The starting design was an antibody Fv modelled against a DUF427 domain-containing protein, with loops from both its heavy chain (HC) and its light chain (LC) resting on the target.

Target sequence: MSTGHRITIEQGTEHVRVVRDGQTIAESHSPLLLRETGCPVRYYLPPEDVRTELLTPSDTSTHCPFKGDASYWSLAGAPDLVWAYPTPKAEVAQVKDHFCFYDTEVVAA

Starting design: VH: QVQLVQSGAEVKKPGASVKVSCKASGYKALYSPINWVRQAPGQGLEWIGWIATSTGEIKYNEKFKGRVTMTRDTSISTAYMELSRLRSDDTAVYYCATPGGPDDIETAYWGQGTLVTVSS VL: DIQMTQSPSSLSASVGDRVTITCKASQNVDEVLAWFQQKPGKAPKALIYSASYLLSGVPSRFSGSGSGTDFTLTISSLQPEDFATYYCQQSMSTPYTFGQGTKLEIK

All structures and effects described here came from prediction and may not reflect real binding. Residues are numbered sequentially along each chain, and those without an HC or LC label belong to the target.

In CDR-H3, HC D103 sat among Y44, W83 and Y85, forming a salt bridge with K67 but lying close to the like-charged E36. CDR-H2 covered the T37–P40 loop, CDR-H1 reached P79 and Y102, and the light chain lay against H63 and P65. Each step was compared with the parent sequence, the best design up to that point.

The first step combined LC S50R and LC Y53H, which were predicted to bind far worse than the parent sequence. LC S50 had only grazed H63 and P65, while LC Y53 had packed against H63 and hydrogen-bonded to it. The variant could not be placed reliably on the target, so crowding by arginine and loss of the tyrosine's bond remained only possible causes.

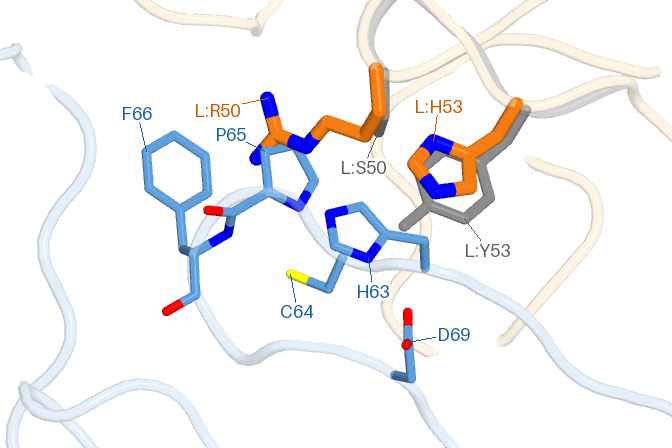
LC S50R and LC Y53H laid onto the earlier pose near H63, P65 and F66, with old side chains gray, new ones orange and target residues blue. Each close-up shows one of several predicted models, with close polar atoms joined by dashes; the text counts only contacts that most of the models share.

The HC L30N, HC A52I and HC D104T variant looked like a better binder in the model. Alanine at HC 52 had touched only G38, whereas isoleucine extended across C39 and P40 too. HC T104 settled against T62, which the aspartate had merely brushed, and HC 30 made no lasting contact in either form. Fuller packing plausibly helped, though no swap could be credited alone. All three were carried forward.

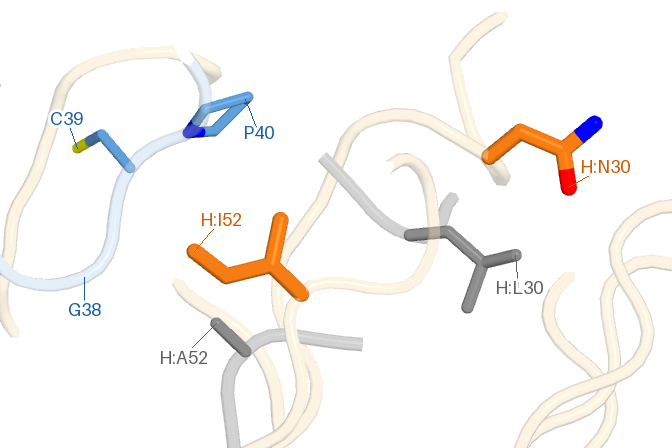
HC A52I and HC L30N, with target G38, C39 and P40.

For HC D103L, binding was expected to be weaker than the parent's. The aspartate had formed salt bridges with R42 and K67 and hydrogen bonds with Y44 and Y85. Leucine, whose side chain can make neither, left that pocket and packed on T62, suggesting that the site needed a polar occupant.

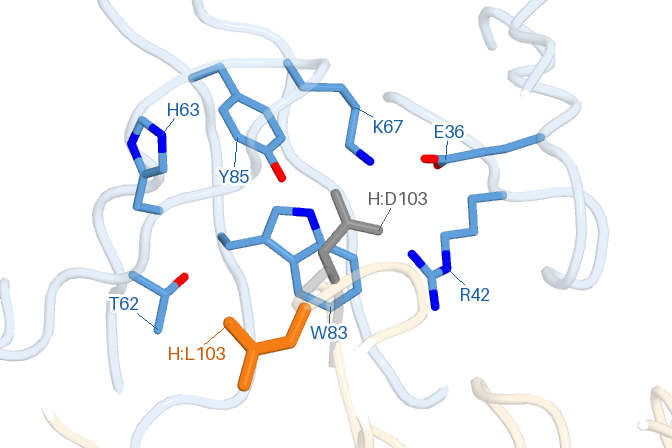
HC D103L, with target R42, T62, K67, W83 and Y85.

Predicted affinity after LC Y53N, LC M92F and LC T94I stood below that of the parent. The shorter LC N53 still touched H63 but lost the hydrogen bond, a possible source of the decline. LC F92 retained contact with F66 and added S2, while LC 94 remained unengaged.

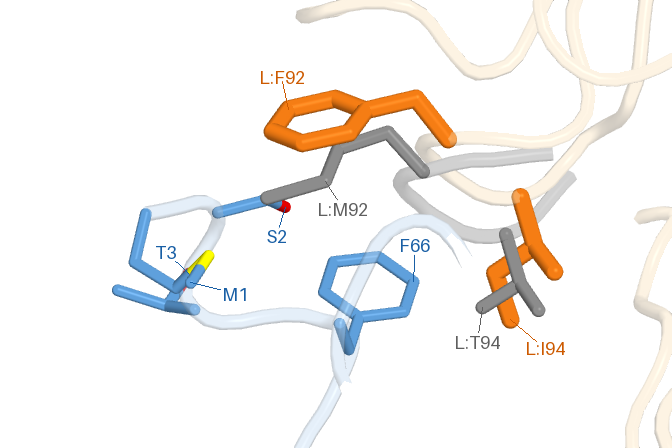
LC M92F and LC T94I, with target M1, S2, T3 and F66.

With HC Y27R and LC D30Y, the modelled antibody bound more strongly. HC R27 packed on P79 and L81, where the tyrosine had by then been making only glancing contacts. LC Y30 replaced an unengaged aspartate and lay against F66, a natural partner for an aromatic ring. LC M92 also gained packing and a backbone hydrogen bond with H5, although LC E31 lost its bonds to H63 and K89. Both swaps joined the parent sequence.

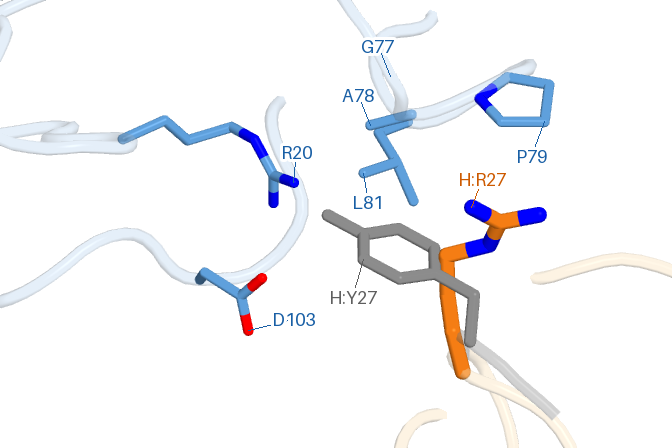
HC Y27R, with target R20, P79 and L81.

Placing HC R27F, LC Y30N and LC M92F in that parent shifted predicted binding unfavorably. HC F27 traded P79 and L81 for Y102, LC N30 lost hold of F66, and LC F92 kept F66 but gave up H5. The light-chain contacts gained in the previous step were thus largely undone.

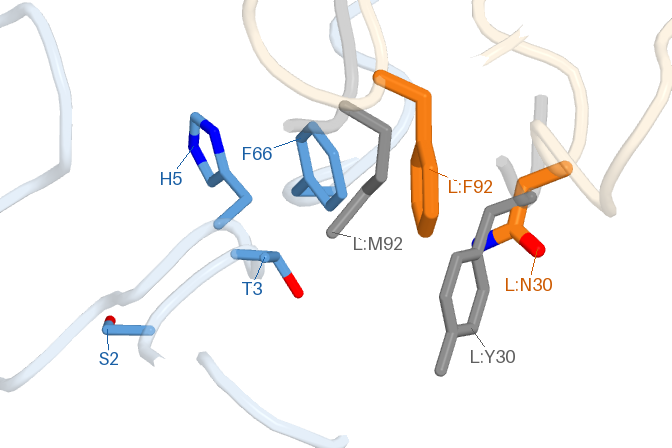
LC M92F and LC Y30N, with target H5 and F66.

Versus the parent, HC I105W was predicted to bind worse. Isoleucine had fitted against H5, C64, P65 and F66, and tryptophan exchanged P65 for E36. Nearby, HC D103 lost its bond to Y44 and its packing on W83, and HC T104 left T62. The bulky ring probably disturbed the seating of the loop.

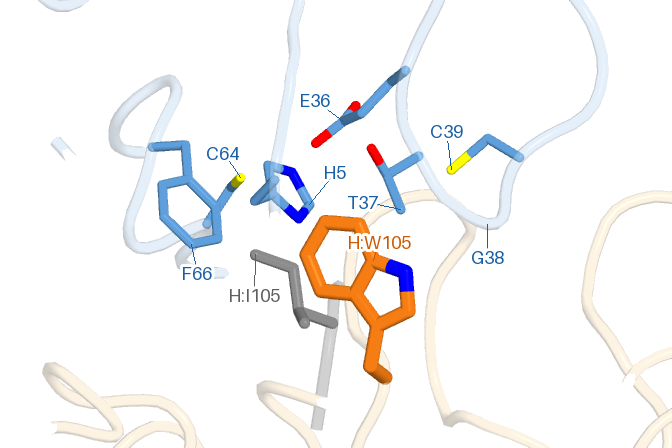
HC I105W, with target H5, E36, C64 and F66.

In the model, HC G100K looked like neither a better nor a worse binder. Lysine reached T62 where glycine had made no steady contact, but HC I105 slipped off P65. The added contact brought no evident benefit, and the parent was retained.

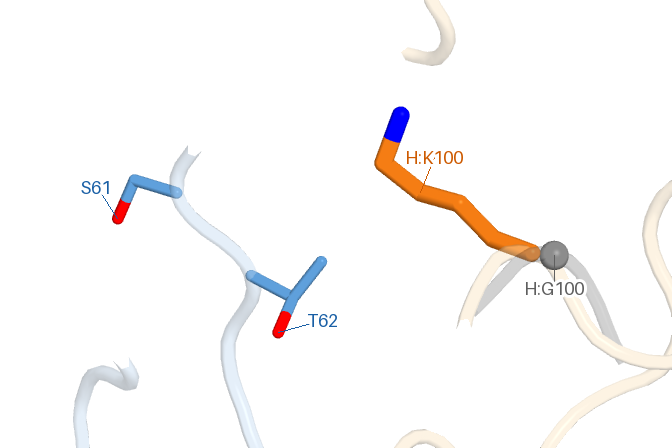
HC G100K, with target S61 and T62.

For LC Y30N with LC S50T, weaker binding was expected. Threonine added H63 to the serine's contact with P65, but asparagine again failed to reach F66, and LC M92 let go of H5. Both variants carrying LC N30 had now fared worse, consistent with a useful role for the tyrosine, although neither isolated it.

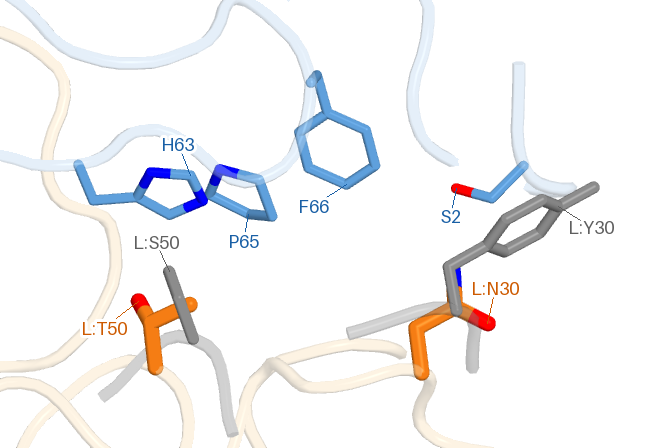
LC S50T and LC Y30N, with target H63, P65 and F66.

Computed affinity after HC I52Q, LC Y30R and LC E31V fell below the parent's. HC Q52 hydrogen-bonded to the G38 backbone but lost C39. LC R30 kept contact with F66 and bonded to the P65 backbone, while LC V31 packed on P65 as the glutamate had. The backbone bond between LC M92 and H5 disappeared. The new hydrogen bonds may not have repaid the cost of removing water from these polar side chains.

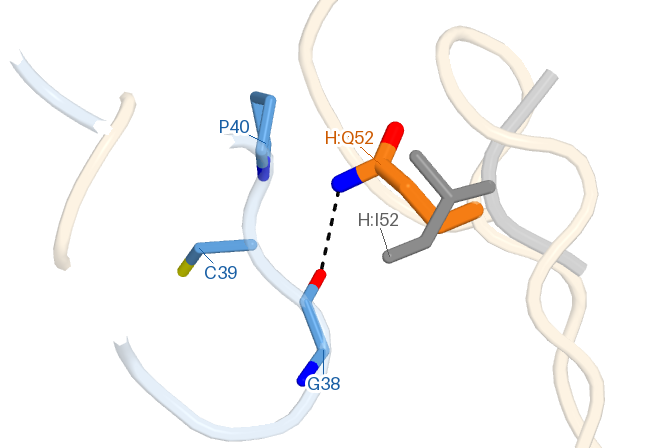
HC I52Q, with target G38, C39 and P40.

The variant carrying HC D103R and LC Y53N was predicted to bind far less strongly. Like leucine before it, arginine abandoned the pocket for T62, presumably being too long and repelled by R42 and K67. HC P102 lost its backbone bond to R42, and LC N53 again lacked the tyrosine's bond to H63.

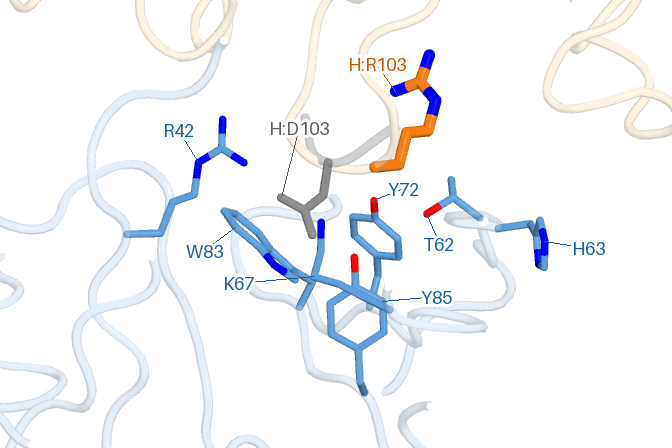
HC D103R, with target R42, T62, K67, W83 and Y85.

Introducing HC R27S left predicted binding about where it was. Serine gave up the packing on P79 and L81, so those contacts apparently mattered little. By inference, LC D30Y had been the more useful half of the earlier pair. The parent was unchanged.

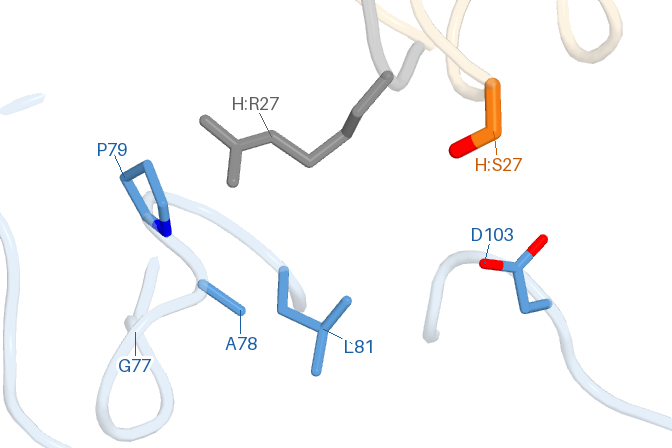
HC R27S, with target P79 and L81.

Versus the parent, HC D103N was predicted to bind better. Asparagine surrendered the salt bridges and the bond to Y44, but stayed in the pocket, packing on A70, W83 and Y85 and hydrogen-bonding to Y72, W83 and Y85. Its neutral amide is close to aspartate in size, can both donate and accept hydrogen bonds, and avoids repulsion from E36. Polar fit therefore seemed to matter more than negative charge. This swap was carried forward.

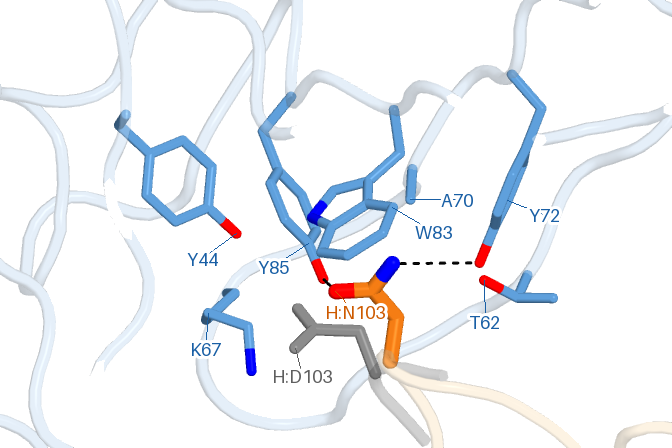
HC D103N, with target Y44, K67, A70, Y72, W83 and Y85.

The HC R27G and HC S32Q variant looked about equal to this new parent in the model. Glycine removed both the packing on L81 and an unfavorable approach to the positive R20, while HC 32 exchanged a faint touch on G38 for one on Y102. Neither swap was kept.

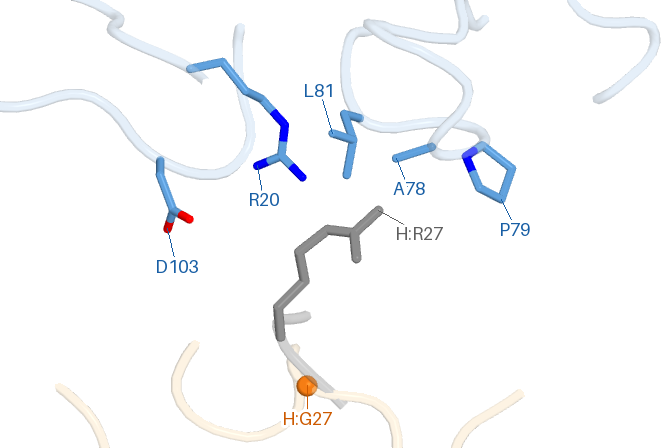
HC R27G, with target R20, P79 and L81.

For HC I52V with HC T55S, binding was expected to be weaker than the parent's. Each swap removed a single carbon: valine kept G38 but lost C39, and serine no longer reached P40. Farther away, LC Y30 lost F66 and LC M92 lost its bond to H5, suggesting that looser packing had shifted the wider interface.

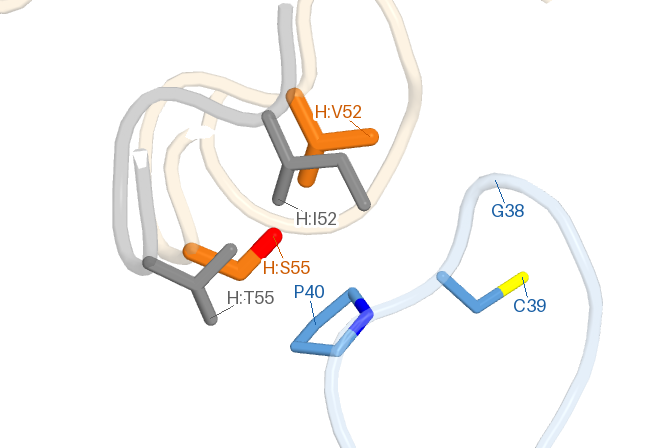
HC I52V and HC T55S, with target G38, C39 and P40.

The best design overall carried HC Y27R, HC L30N, HC A52I, HC D103N, HC D104T and LC D30Y. It had a confidently modelled interface and was predicted to bind far better than the starting design.

Final design: VH: QVQLVQSGAEVKKPGASVKVSCKASGRKANYSPINWVRQAPGQGLEWIGWIITSTGEIKYNEKFKGRVTMTRDTSISTAYMELSRLRSDDTAVYYCATPGGPNTIETAYWGQGTLVTVSS VL: DIQMTQSPSSLSASVGDRVTITCKASQNVYEVLAWFQQKPGKAPKALIYSASYLLSGVPSRFSGSGSGTDFTLTISSLQPEDFATYYCQQSMSTPYTFGQGTKLEIK

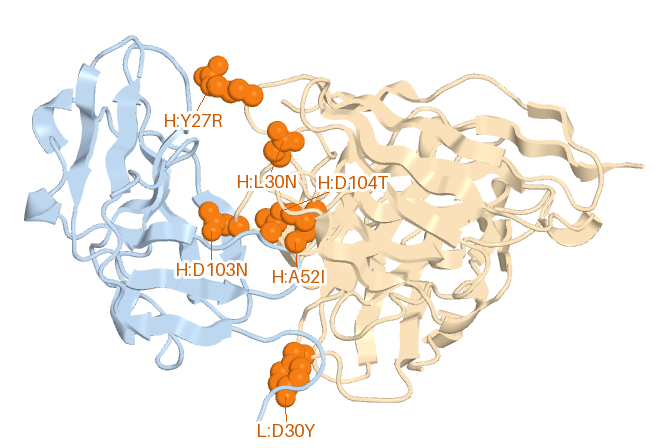
The final complex, with the target pale blue, the binder pale orange and side chains that differ from the start as orange spheres.

For this target, the predictions favored a compact, neutral hydrogen-bonding residue at HC 103, with asparagine fitting among Y72, W83 and Y85. Beside it, HC Y31 and HC P102 held R42 through their backbones and packed on Y102, while HC T104 met T62. The G38–P40 loop appeared to prefer branched side chains of sufficient reach, namely HC I52 and HC T55. Around F66 and H5, the preferred set was an aromatic LC Y30, a flexible LC M92 and a moderately sized HC I105, while LC Y49 and LC Y53 supplied packing and hydrogen bonds to H63. HC 27 tolerated small residues, and lysine at HC 100 added little. The predictions argued against leucine or arginine at HC 103 and tryptophan at HC 105 and, less certainly because the swaps came in groups, against arginine at LC 50, phenylalanine at LC 92, trimming the CDR-H2 side chains, or replacing the tyrosines at LC 30 and LC 53.